# Tuning a helical minibinder against a pearl oyster fucolectin domain

The target is a fucolectin tachylectin-4 pentraxin-1 domain-containing protein from Pinctada imbricata, possibly just one domain of it, and the binder is a helical miniprotein of 71 residues. Every structure and binding outcome here is a prediction, with no experimental measurement behind it.

Target sequence: MFETYYHTHLGNMSNLAYKKLTLQSSTFQNKRGRILSSDKAVDGINITNNEVHSCASTMEEARPYWYVDLGQEYCLKYVEIANRGDCCAQRLHDVEVTVAGHYKDFKKLCGFFKGPGTAGQIVVLNCPLKTKGRYVKIQIVDGIENFLTLCEVRVIGK

Starting design: MVFTPEELAALAEKKKSMPQEAFAEIIEEMSDKLGNSPDTPDDRRIRKILYYLSQPPGGDEAAAEEIKALQ

Backbone model:
């Protein structure tokens, strides 16, 4: 009996964020031209060692953010964030996950992670009941200037 | 401050006597109102309180702690 309880009881829920359009507030690029673009968070690869497979990352800045356009409104159940595992895991803290409908107004909270994150942590944040959204935004909302680094983001819903 | 600590404490108490779907509608309405306010530290704390109250069984203690911190 190896079926997960969630899969059996939740029907055909899926990762709505897979290869969807993304944007982030800034994009880190190292001197060798490696670009930690926003789409790295939705490429379906759960490797958290940034030296093995690139994560998405902003530059160091106040209140850095990332969002995905799911393409339409869905019923949202939870969000998973794969935290960086090769260093700097504690950067993930005071993270808001907000959602928006047709307009990108991001008024509704779908998750909050106090942190600090641990290396390679899979953070699971349950949306409130009846949460619907088209856009999902992840933002560090407190503390000093920081990098937002997201190795994978899954948005589970239907 | 869009919601007072007293209003939030009353909301937490109301949660105990409401069906989950009805309470979720209240949370959604309050979240909409909060989204129109400036993003002050108090507003961010209130957003966390609403989120914690929206979580069935584990959020109530965290919400209570955050409500105390508004004072």
């Amino acid at each position: 009996m190896f079926e997960t309880y969630y899969h059996t009881h939740l029907g055909n829920m899926s990762n709505l964020a897979y290869k969807k359009l993304t944007l982030q507030s800034s994009t880190f690029q190292n001197k060798r031209g490696r670009i930690l673009s926003s789409d790295k968070a939705v490429d379906g690869i759960n490797i958290t060692n940034n030296e093995v497979h690139s994560c998405a990352s902003t530059m160091e800045e106040a209140r850095p953010y990332w969002y995905v356009d799911l393409g339409q409104e869905y019923c949202l159940k939870y969000v998973e964030i794969a935290n960086r595992g090769d260093c700097c895991a504690q950067r993930l803290h005071d993270v808001e996950v907000t959602v928006a409908g047709h307009y990108k107004d991001f008024k509704k909270l779908c998750g909050f992670f106090k942190g600090p994150g641990t290396a390679g942590q899979i953070v699971v944040l349950n949306c409130p009941l009846k949460t619907k959204g088209r856009y999902v935004k992840i933002q560090i909302v407190d503390g000093i200037e920081n990098f937002l680094t997201l190795c994978e983001v899954r948005v589970i819903g239907k | 401050m869009v919601f007072t600590p007293e209003e939030l404490a009353a909301l937490a108490e109301k949660k105990k006597s409401m069906p989950q779907e009805a309470f979720a509608e209240i949370i959604e309405e309050m979240s909409d109102k909060l989204g129109n306010s400036p993003d002050t530290p108090d507003d961010r704390r209130i957003r966390k309180i609403l989120y914690y109250l929206s979580q069935p069984p584990g959020g109530d203690e965290a919400a209570a702690e955050e409500i105390k911190a508004l004072q």

The starting design presents helices 2 and 3 to a patch of target strands and loops. On helix 3, Y51 lies across target L109, C110, G111, F112 and P128 and hydrogen bonds to the backbone of target N126, as does Q55 from the following loop. Binder R47 pairs with target E96, K48 rests against target F112, and R44 sits near a like charge, target R63. Along helix 2, A24 meets target L129, while E25 and E28 form salt bridges to target K130 and K108, respectively.

Each design is made from, and compared with, the best so far, which I call the template.

## 1. E28F

On the matter of E28F, predicted binding is essentially unaffected. The helix 2 glutamate gives up its salt bridge to target K108, and the ring only grazes that lysine and K130. The bridge seems dispensable in this setting, but the ring offers no advantage, so the starting design remains the template.

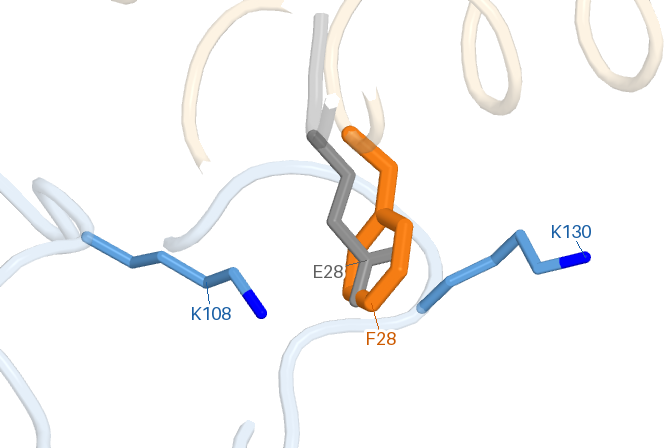
E28F beside target K108 and K130, with the old side chain in gray, the new one in orange and target residues in blue. Dashes in these pictures mark polar contacts in a single prediction; the discussion ignores those that don't recur across predictions.

## 2. K48F/Q55L

K48F/Q55L greatly weakens predicted binding. In the template, K48 leans on target F112 and Q55 hydrogen bonds to the backbone of target N126. Leucine's side chain cannot make that bond, which may contribute, but the variant has no reliable placement from which to judge either change.

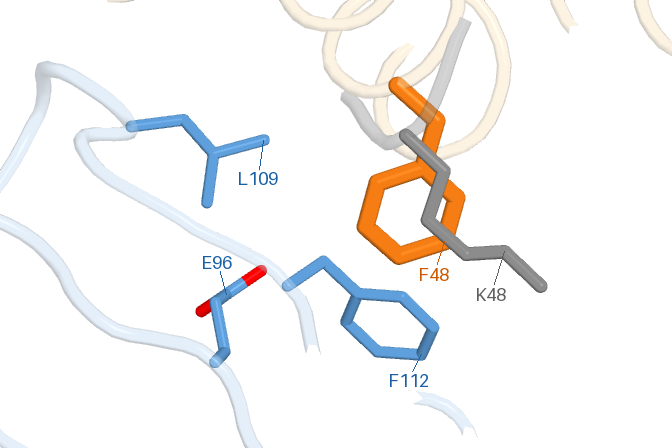
K48F with target E96, L109 and F112.

## 3. R44N/Y51M

The computed effect of R44N/Y51M is a large reduction in binding. Asparagine removes a positive charge near target R63, while methionine replaces the broad ring that covers target L109 through F112. The binder's position becomes uncertain. I suspect the loss of the ring and its hydrogen bond, though the changes are not separated.

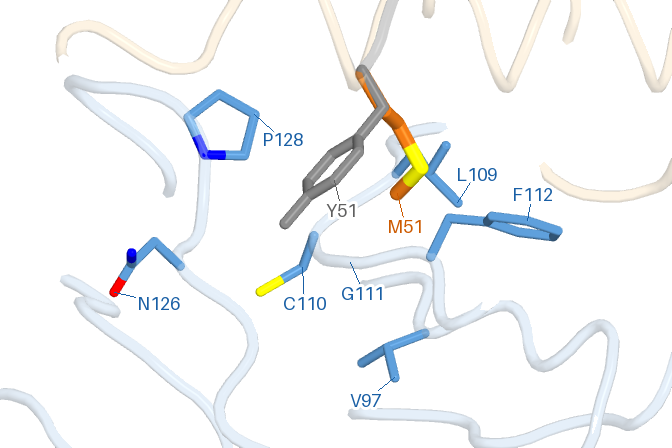
Y51M, laid onto the template's pose, with the target's L109 to F112 stretch, N126 and P128.

## 4. R44E/Y52Q

The short version for R44E/Y52Q: worse predicted binding. On helix 3, E44 turns the like-charge approach to target R63 into a salt bridge, while Q52 loses the tyrosine's light touch on target F112. The charge reversal looks attractive, yet either it helps less than it appears to or Y52 matters more than its contact suggests.

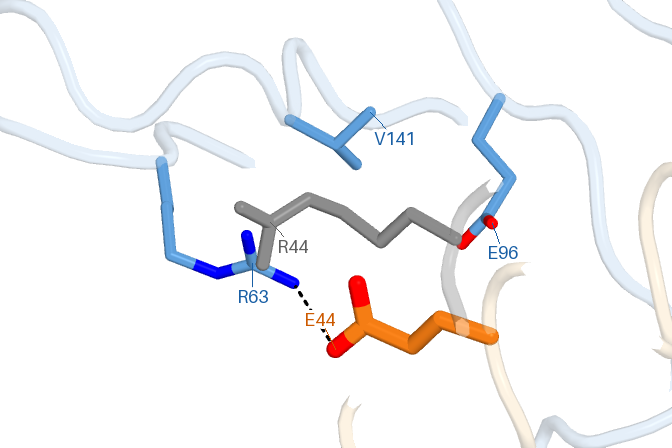
R44E among target R63, E96 and V141.

## 5. K48R/Y51W

With K48R/Y51W, modelled binding improves. R48 lies against target F112 much as the lysine does. W51 keeps the tyrosine's contacts, reaches target L125 and adds a hydrogen bond to the backbone of target C110. The larger indole plausibly covers this mostly nonpolar patch better, although arginine may share the credit. Both changes enter the template.

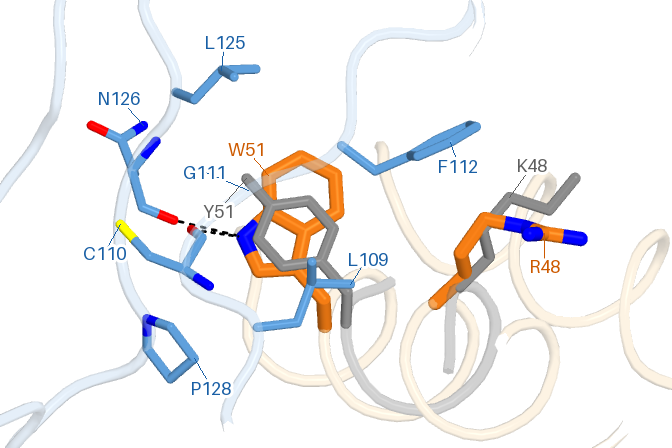
Y51W and K48R with target residues including C110, F112, L125 and N126.

## 6. R48W/Q55N

R48W/Q55N is predicted to weaken binding. W48 stays against target F112 and hydrogen bonds to target E96, and binder E66 gains a salt bridge to target K114. However, N55, a methylene shorter than glutamine, loses the bond to target N126. That lost reach may outweigh the gains, or tryptophan may carry its own cost.

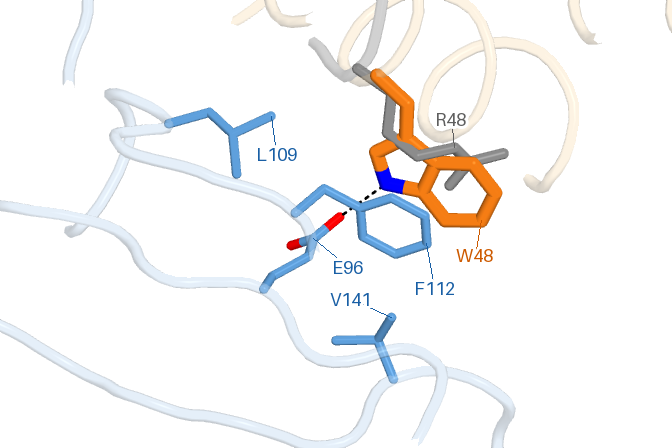
R48W with target E96, L109, F112 and V141.

## 7. E28A/G35A

Judged against the template, the expected effect of E28A/G35A on binding is about neutral. Both sites lie on helix 2. E28 by now only skims target K108 and K130, and alanine leaves them altogether. A35 brushes target K107 and K108, while the backbone hydrogen bond to K107 passes from binder G35 to S37. It looks like an even trade, and the template stands.

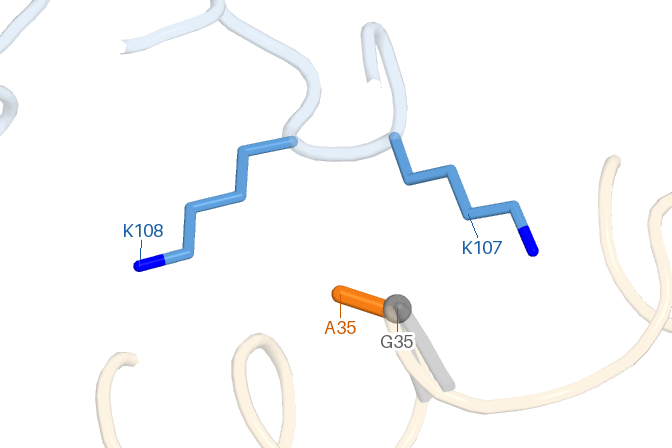
G35A beside target K107 and K108.

## 8. G35A/P57G

In short, G35A/P57G gives better predicted binding. A35 exchanges glycine's backbone hydrogen bond for a glancing contact with target K107, and binder E28 settles against target K130. Loop position 57 has no lasting target contact either way. These contacts explain little; alanine may steady helix 2 while glycine relaxes the loop. Both changes are carried forward.

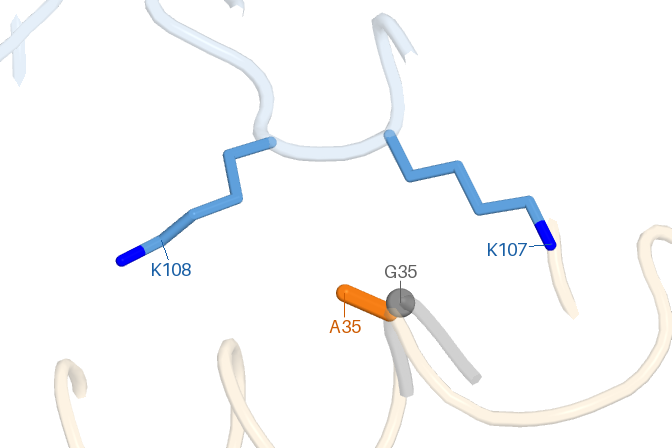
G35A with target K107 and K108.

## 9. A35W/R44H

As for A35W/R44H, computed binding suffers badly. W35 lies against target D105 and K107, and H44 trades the like-charge approach to target R63 for a hydrogen bond with target E96. Those apparent gains do not explain the result. Position 35 may tolerate bulk poorly, or R44 may contribute more than is evident.

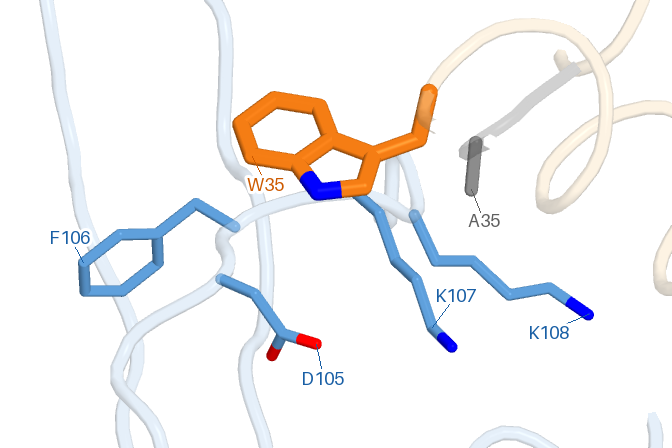
A35W beside target D105, F106, K107 and K108.

## 10. G57P/K68A

G57P/K68A weakens modelled binding. Neither loop position 57 nor position 68 on helix 4 holds a target contact, before or after, so the cause is presumably indirect. Restoring proline could restrict the loop, which would agree with design 8, but the lost lysine is also a candidate.

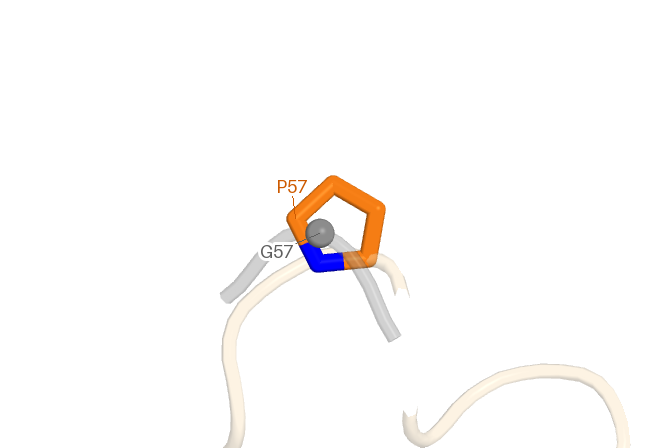
G57P, with no target residue near enough to be drawn.

## 11. R47F

The predicted effect of R47F on binding is an improvement. This helix 3 position surrenders its salt bridge to target E96, and the ring instead lies over target E96, T98 and L109. Helix 2 engages further: E21 meets target K130, E28 pairs with target K108, and S31 hydrogen bonds to the backbone of target K107. Meanwhile E28 leaves target K130, and W51 gives up packing against target C110 and P128.

As the only change, phenylalanine earns the credit, probably through both its own packing and a reseating of the binder. It joins the template.

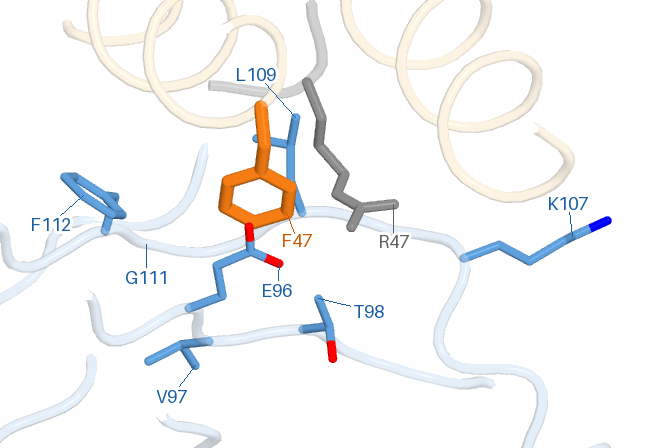
R47F with target residues including E96, T98 and L109.

## 12. S31I/R44H

The short version for S31I/R44H: much worse predicted binding. In the template, S31 hydrogen bonds to the target backbone at K107 and L109, and R44 rests on target V141. The variant cannot be placed with confidence. Isoleucine is bulkier than serine and has no hydroxyl, a plausible mismatch so near the target backbone, but R44H also appears in design 9 and could be responsible.

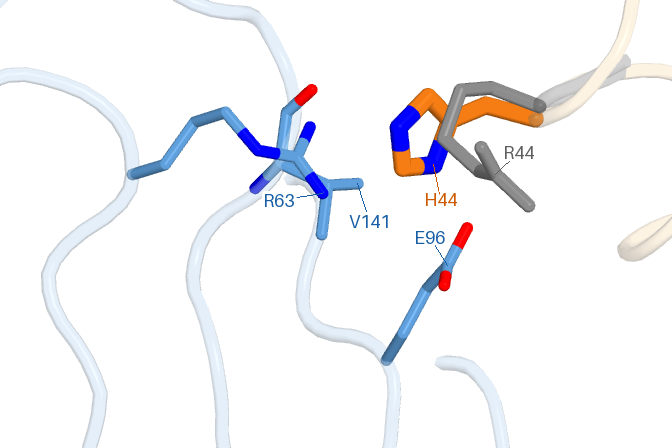
R44H, laid onto the template's pose, with target R63, E96 and V141.

## 13. A35G/Q55R

With A35G/Q55R, expected binding falls sharply. Glycine removes the methyl group that now nestles against target K107, and arginine replaces the amide bonded to target N126. No dependable arrangement of the complex emerges. A floppier helix 2 or a poor fit for the long, charged side chain could each account for it.

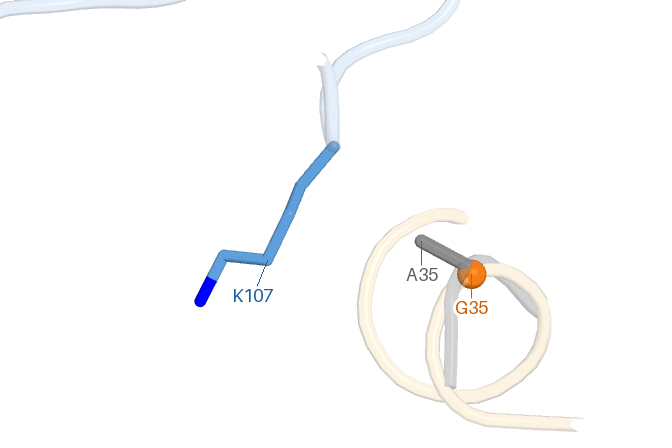
A35G, laid onto the template's pose, beside target K107.

## 14. P19S/F47R

P19S/F47R is computed to weaken binding. Loop position 19 stays clear of the target. R47 recovers its salt bridge to target E96 and W51 regains its earlier packing, but helix 2 loses the contacts with target K107, K108 and K130 acquired in design 11. This near mirror image supports phenylalanine at 47, though P19S may also play a part.

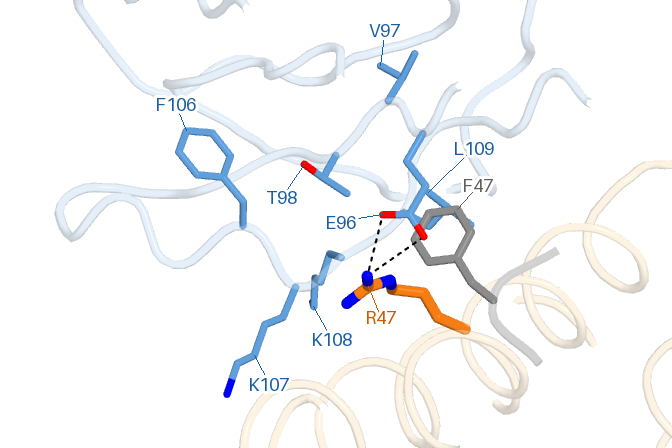
F47R with target residues including E96, T98, K107 and L109.

## 15. S37Q/D43R

Against the template, S37Q/D43R brings an improvement in predicted binding. Loop residue 37 makes no persistent contact in either form. On helix 3, an unengaged aspartate becomes an arginine that pairs with target E96, so that carboxylate has a partner again while F47 stays in place.

Binder D39 also meets target R63 and R44 forms a salt bridge with target D142, although E25 loses its bridge to target K130. Better charge matching is the likeliest explanation, but R43 is not tested alone. Both changes enter the template.

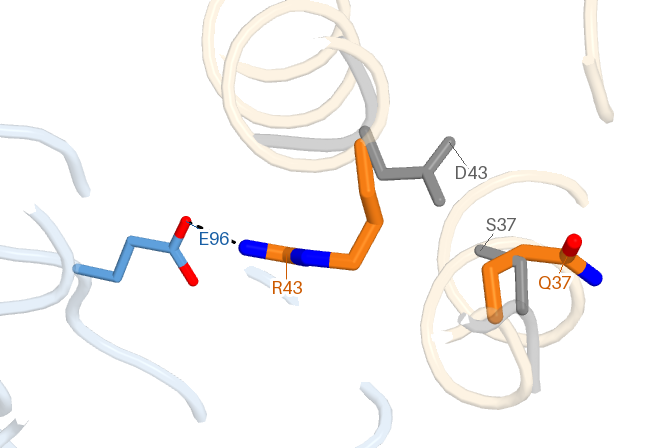
D43R and S37Q with target E96.

## 16. F47Y/Q55L

In brief, F47Y/Q55L is expected to bind worse. Y47 keeps the ring's contacts, extends to target G111 and F112, and hydrogen bonds to the target backbone at V97 and G111. L55 loses the bond to target N126 and scarcely reaches it. That loss, or the cost of stripping water from the new hydroxyl, may outweigh the added contacts.

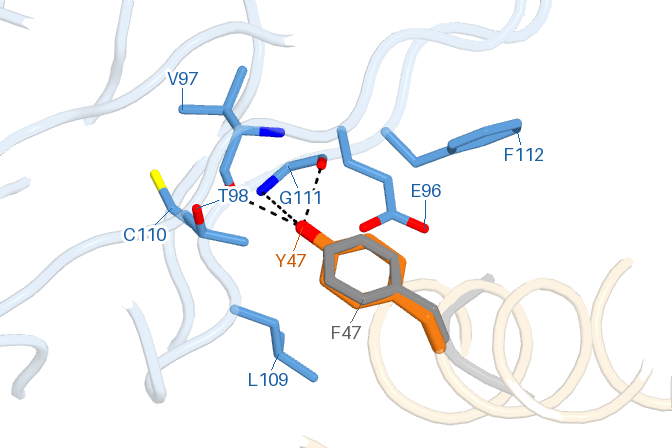
F47Y with target residues including E96, V97, G111 and F112.

## 17. S31I/L50W

On the matter of S31I/L50W, predicted binding suffers greatly. Both original residues touch target L109, from helices 2 and 3 respectively. I31 loses serine's bonds to the target backbone and turns up at target P128, W50 finds no stable partner, and E21 and E28 lose their salt bridges to target K130 and K108. The binder appears to shift, perhaps because the space around L109 cannot take the added bulk.

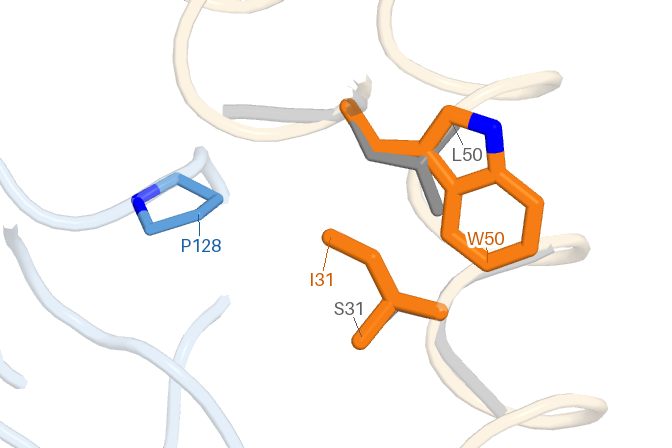
S31I and L50W with target P128, the old binder laid onto the new pose.

## 18. R43H

R43H severely weakens modelled binding. Histidine, shorter and mostly neutral, fails to keep the salt bridge to target E96. Helix 2 also loses contacts with target K107, K108 and K130, while E28 moves onto K130 and W51 regains packing against target C110 and P128. This lone change suggests that R43 helps seat the whole binder, and the template keeps it.

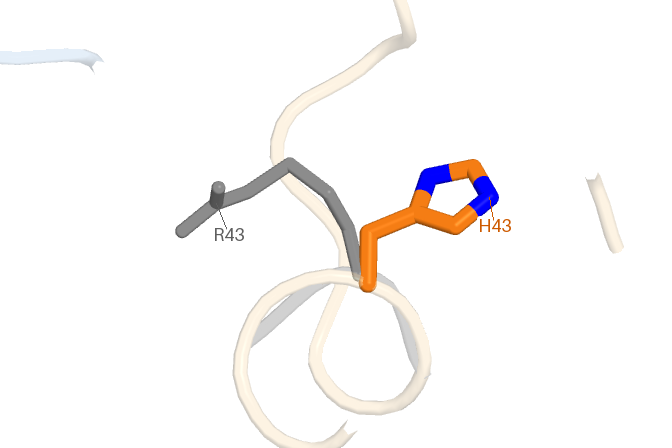
R43H, the old binder laid onto the new pose, with no target residue near enough to be drawn.

## The resulting design and what the target favors

The best design overall is design 15, which carries G35A/S37Q/D43R/R47F/K48R/Y51W/P57G. It is predicted to bind far better than the start, with a confidently modelled interface.

Final sequence: MVFTPEELAALAEKKKSMPQEAFAEIIEEMSDKLANQPDTPDRRRIFRILWYLSQPGGGDEAAAEEIKALQ

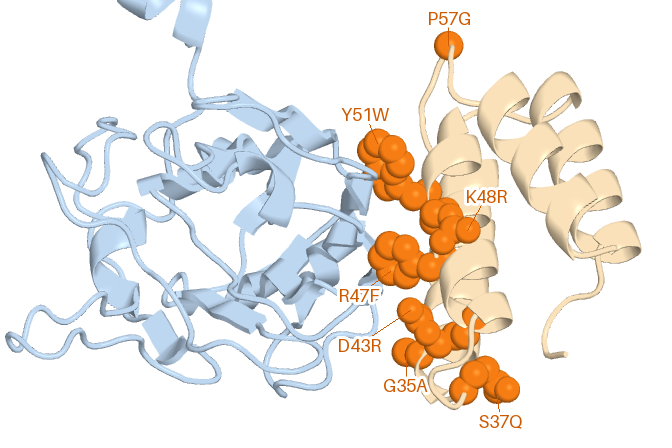
The whole final complex, with the target in pale blue, the binder in pale orange and side chains that differ from the start as orange spheres.

The predictions favor an aromatic center on helix 3, with phenylalanine at 47 over target E96, T98 and L109, and tryptophan at 51 spanning target L109, G111, F112 and L125 while hydrogen bonding to the backbone. Binder R48, L50 and S54 flank these rings, against target F112, L109 and P128, respectively.

Around that center they favor matched charges, most clearly a long, positive side chain at 43 for target E96. Binder R44 pairs with target D142, and D39, E21 and E28 with target R63, K130 and K108, although E28 is replaceable in the early templates. Exposed target backbone appears best served by a small hydroxyl at 31 and a glutamine at 55. Alanine at 35 and glycine at 57 are favored as a pair.

The clearest things to avoid are histidine at 43 and a return to arginine at 47. Designs that replace R44 or Q55, or put bulky residues at 31, 35 or 50 in place of serine, alanine or leucine, are also all predicted to bind worse, though each carries a second change. A new local contact is therefore worth having mainly when both helices stay seated on the target.